Q: What is the target, and where does the binder sit? These are the sequences.

Target: MEIKVKAIHFNATDKLQDFIEKKVAKLEKLEENITKVEVTLNVVKPESANNKETAIHLFVPGAELHAEKTCDTFEEGVDLCVDILKRQLEKQKEKKSGK

Starting minibinder: MSRKERFEAAMRRALKEGKTAAEFRRMAEEIYREFGPAMSSGSDEGEDMMQSFQAFFTRRMEILEAAEAANQ

A: The target is ribosome hibernation promoting factor. The site consists mostly of its loops, around His9, Pro46 and Glu47, which the 72-residue binder meets with helices 1 and 3. All structures and binding effects here are predicted by a model, and none is an experimental result. Each step is compared with the baseline, the best design so far.

Q: The first step is F56L, in helix 3, where Phe56 rests against the target's Pro46. What happens?

A: The modelled interface deteriorates sharply, and the binder has no reliable placement. Aromatic rings stack well on proline, and leucine probably cannot replace that flat face.

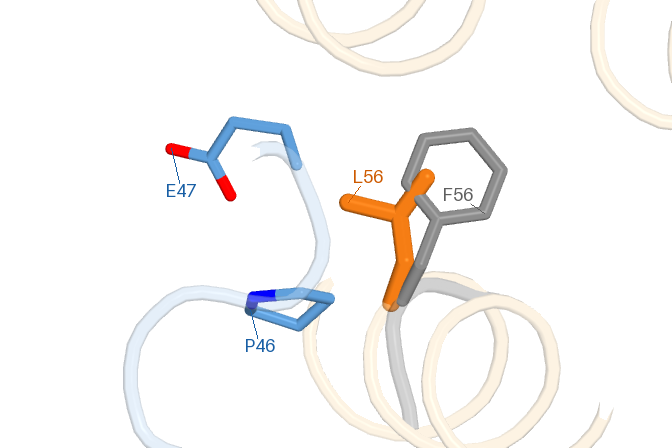
F56L on the baseline pose, with the old side chain gray, the new one orange, and target Pro46 and Glu47 blue. Here and below, any dashes link polar atoms that lie close in one sampled model; a bond that most other predictions lack is treated as absent in the text.

Q: In helix 1, Met11 lies against the target's Pro46 and Glu47. What about M11L?

A: It comes out far behind in the prediction, without a dependable pose. Branched leucine may fit this loop less well than flexible methionine.

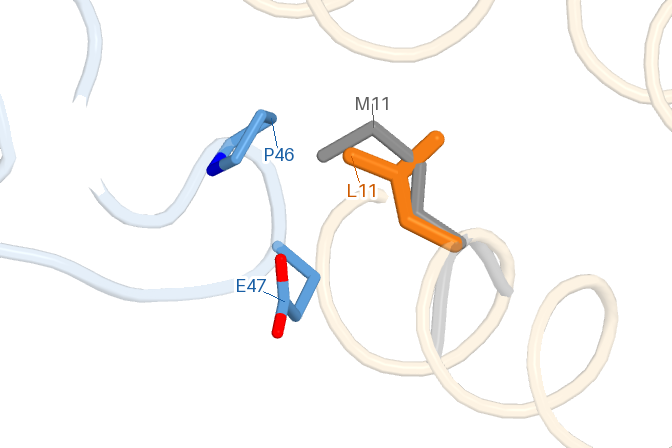
M11L on the baseline pose, beside target Pro46 and Glu47.

Q: Its neighbour Arg12 leans on the target's Glu47 and hydrogen-bonds to its backbone. How does R12Q fare?

A: It falls behind in the prediction. Glutamine keeps both interactions, and binder Ala55 gains contact with target Pro46, so the contacts do not explain the loss.

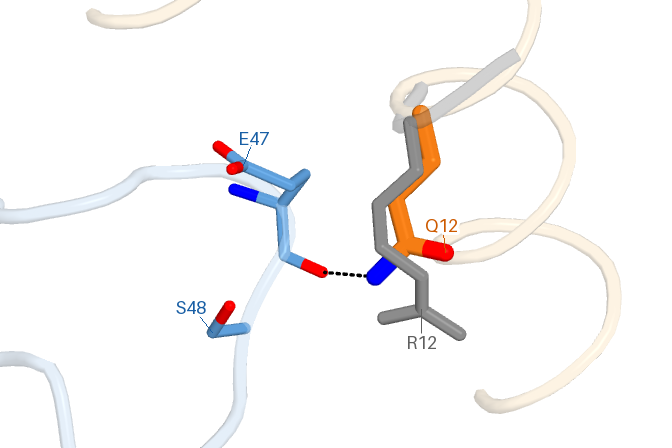
R12Q with target Glu47 and Ser48.

Q: Asp48, in helix 3, only grazes the target's Lys52, Asp72 and Thr73. What does D48N do?

A: The modelled interface deteriorates greatly, leaving the placement uncertain. The substitution removes a negative charge, but such faint contacts offer no clear explanation.

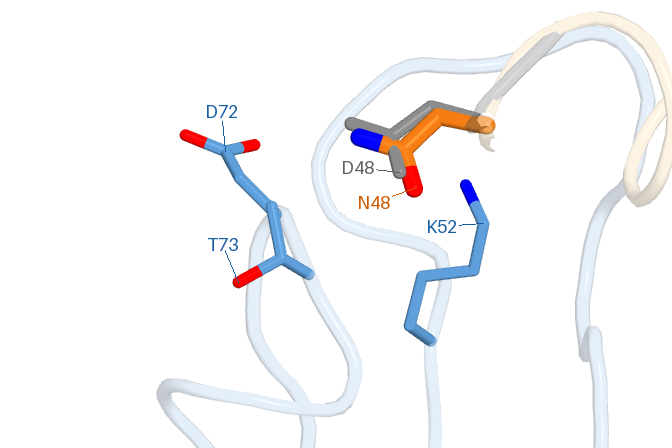
D48N on the baseline pose, near target Lys52, Asp72 and Thr73.

Q: And R12K, at the arginine that bonds to the backbone of target Glu47?

A: The prediction puts it far behind, with no trustworthy pose. Lysine keeps the charge and glutamine kept the bond, yet neither matches arginine, suggesting that its reach and broad guanidinium group matter.

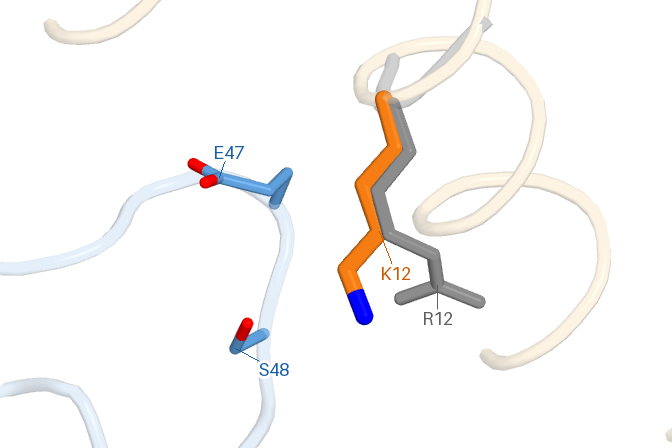
R12K on the baseline pose, beside target Glu47 and Ser48.

Q: Glu8, in helix 1, touches the target's Glu47 and Ser48. What follows from E8Y?

A: A large deterioration of the modelled interface, with no settled arrangement. The bulky ring may be hard to accommodate against this loop.

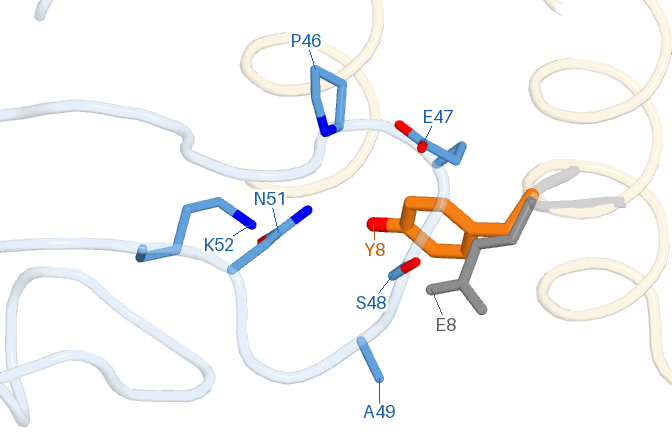
E8Y on the baseline pose, with target Pro46 through Ala49, Asn51 and Lys52.

Q: Met27, in helix 2, has no consistent contact with the target. How does M27F do?

A: It comes out far behind in the prediction and cannot be placed reliably. Interface contacts do not account for this, though the ring might disturb the binder's own packing.

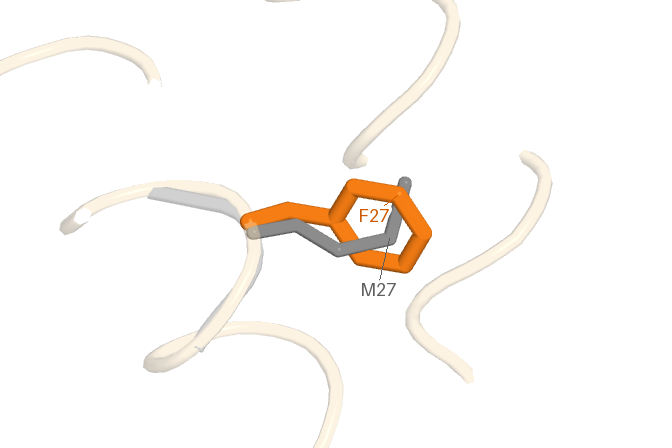
M27F on the baseline pose, with no target residue near enough to draw.

Q: Ser52, in helix 3, touches target Pro46 and hydrogen-bonds to target Asn51 and Lys52. What about S52E?

A: The modelled interface deteriorates severely, and no convincing pose emerges. Glutamate could in principle pair with lysine, but is probably too long for this spot.

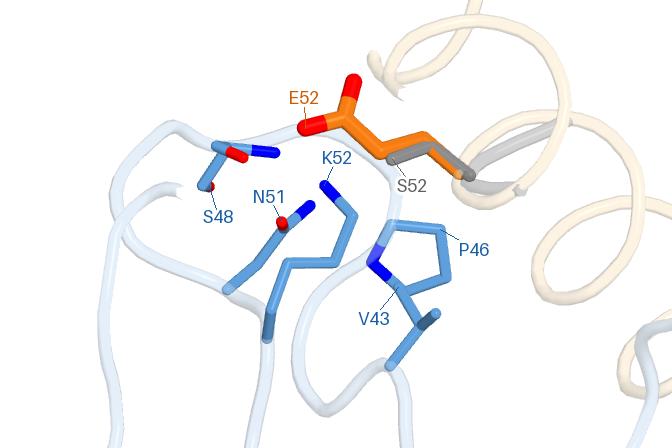
S52E on the baseline pose, among target Pro46, Asn51 and Lys52.

Q: The binder's own Glu47, in helix 3, hydrogen-bonds to target Thr13, near the similarly charged target Glu75. What does E47D do?

A: It lands far behind in the prediction, with its placement unresolved. Aspartate keeps the negative charge but may be too short to reach Thr13.

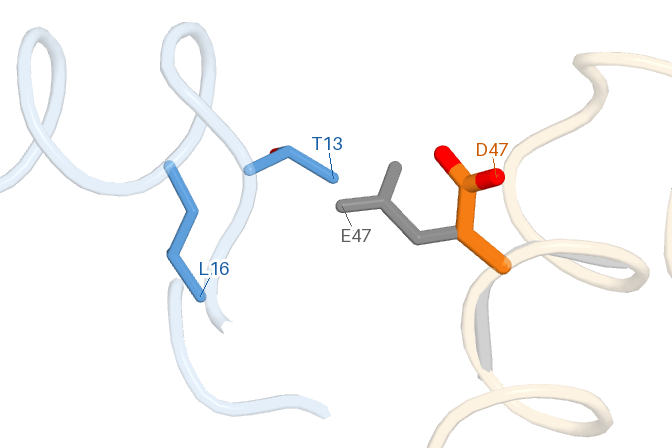
E47D on the baseline pose, near target Thr13 and Leu16.

Q: Further along helix 3, Arg59 rests on target His9 and hydrogen-bonds to the backbone of target Val43. How does R59M fare?

A: The modelled interface improves, and this becomes the baseline. Met59 gives up the hydrogen bond but lies against both His9 and Pro46 of the target. Elsewhere, binder Asp48 gains a salt bridge to target Lys52, and binder Ala55 meets Pro46. A flexible nonpolar chain plausibly suits the space beside those two rings.

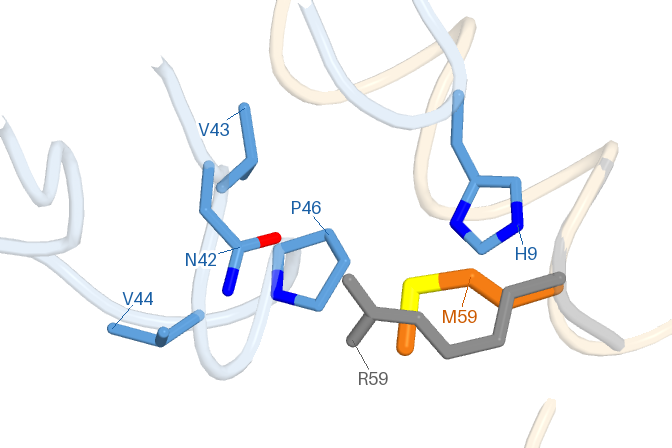
R59M with target His9, Val43 and Pro46.

Q: In this baseline, Met11 touches just Glu47 on the target. What does M11L do here?

A: Again it comes out far behind in the prediction, lacking a reliable pose. The same result in both backgrounds suggests a need for methionine's length or flexibility.

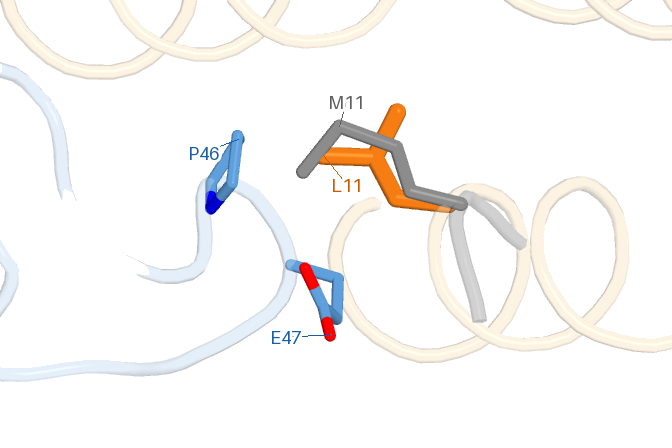
M11L on the baseline pose, next to target Pro46 and Glu47.

Q: Ala55, in helix 3, nestles against target Val43 and Pro46, and its backbone hydrogen-bonds to that of target His9. What about A55K?

A: The modelled interface deteriorates drastically, with no credible placement. Where backbones approach so closely, there is probably no room for a long, charged side chain.

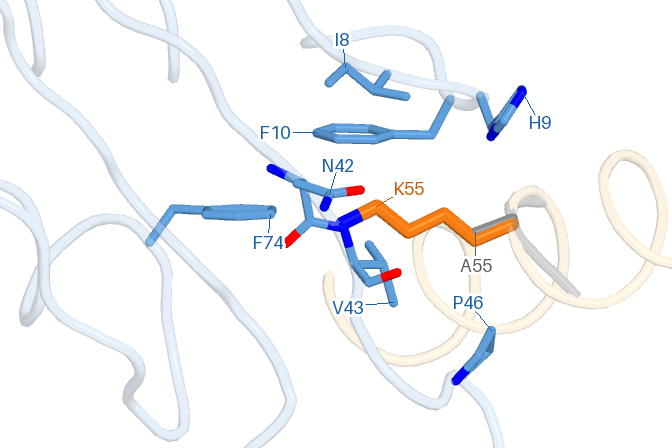
A55K on the baseline pose, among target His9, Phe10, Val43 and Pro46.

Q: Binder Ser52 still touches target Pro46 and bonds to target Asn51 and Lys52. How does S52T do?

A: It ends up far behind in the prediction, its pose uncertain. Threonine keeps the hydroxyl and adds only a methyl group, so together with S52E this points to a tight space.

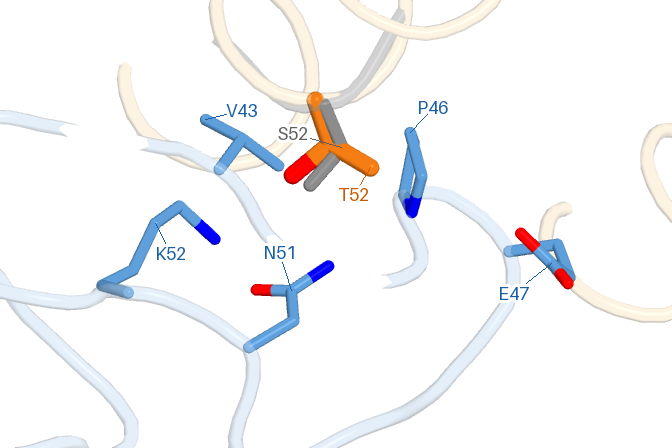
S52T on the baseline pose, with target Pro46, Asn51 and Lys52.

Q: What happens with M59L, at the methionine lying against target His9 and Pro46?

A: The modelled interface deteriorates steeply, and no dependable pose remains. Being nonpolar is apparently not enough, and leucine may lack the reach of the unbranched methionine and arginine chains.

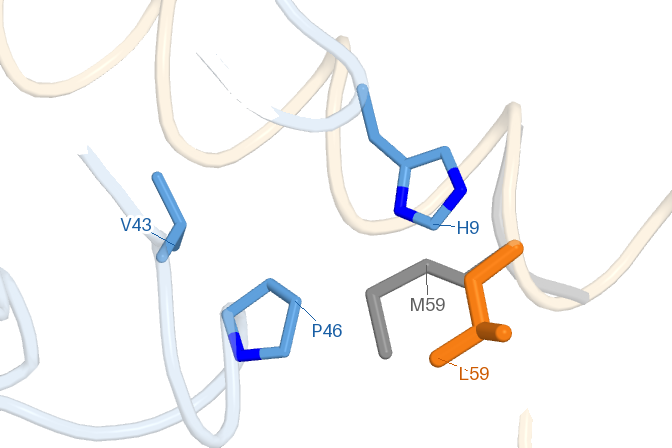
M59L on the baseline pose, beside target His9, Val43 and Pro46.

Q: Binder Asp48 now forms a salt bridge with target Lys52. What does D48N do in this step?

A: It comes out ahead in the prediction and joins R59M in the baseline. Asn48 hydrogen-bonds to Lys52 and to the backbone of target Asp72, while binder Glu62 gains a hydrogen bond to target His9. An amide can both donate and accept hydrogen bonds, which may suit this mixed-charge patch. The same substitution fell far behind alongside Arg59, so its benefit appears to depend on Met59, perhaps through how helix 3 sits.

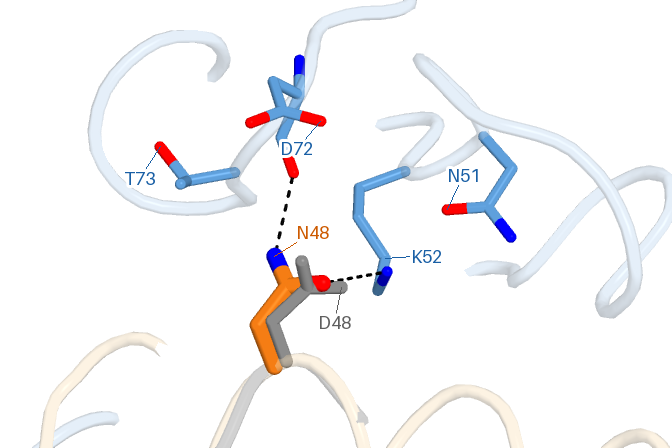
D48N with target Asn51, Lys52, Asp72 and Thr73.

Q: Binder Glu8 rests against target Glu47 in this baseline. How does E8G fare?

A: It comes out behind in the prediction. Gly8 hardly reaches that residue, although the binder's Glu47 gains packing against target Thr13. Losing the side chain likely costs contact, and glycine may also loosen helix 1.

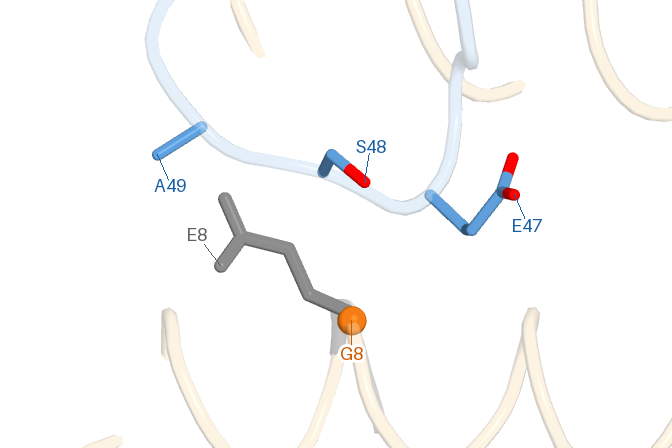
E8G with target Glu47, Ser48 and Ala49.

Q: Which design is best overall?

A: The one carrying R59M and D48N. It comes out far ahead of the start in the prediction, and its interface is modelled with confidence.

Final design: MSRKERFEAAMRRALKEGKTAAEFRRMAEEIYREFGPAMSSGSDEGENMMQSFQAFFTMRMEILEAAEAANQ

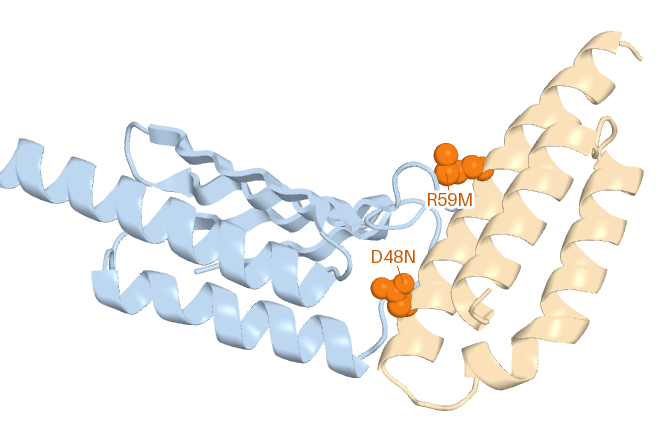
The final complex, with the target pale blue, the binder pale orange, and the R59M and D48N side chains as orange spheres.

Q: So what does this target want from a binder?

A: The predictions favor an interface carried mainly by helix 3. Around the target's His9, Val43 and Pro46, they prefer closely fitted nonpolar side chains: a small Ala55, an aromatic Phe56 and a flexible Met59. Beside these, they favor a compact Ser52 bonding to target Asn51 and Lys52, a glutamate at binder position 47 long enough to reach target Thr13, and, once Met59 is present, a neutral amide at position 48.

On helix 1, they favor Glu8, Met11 and Arg12 against the target's Glu47, with the arginine bonding to its backbone. The final model also has binder Gln51 and Gln54 against target Phe10, and salt bridges from binder Lys4 and Asp44 to target Asp72 and Lys15 respectively, though no step tests these.

The predictions argue against added bulk at binder positions 52 and 55, leucine at 11, 56 or 59, shorter side chains at 12 and 47, tyrosine or glycine at 8, and phenylalanine at 27. Even conservative substitutions can fall far behind here, so shape and reach appear to matter as much as chemical class.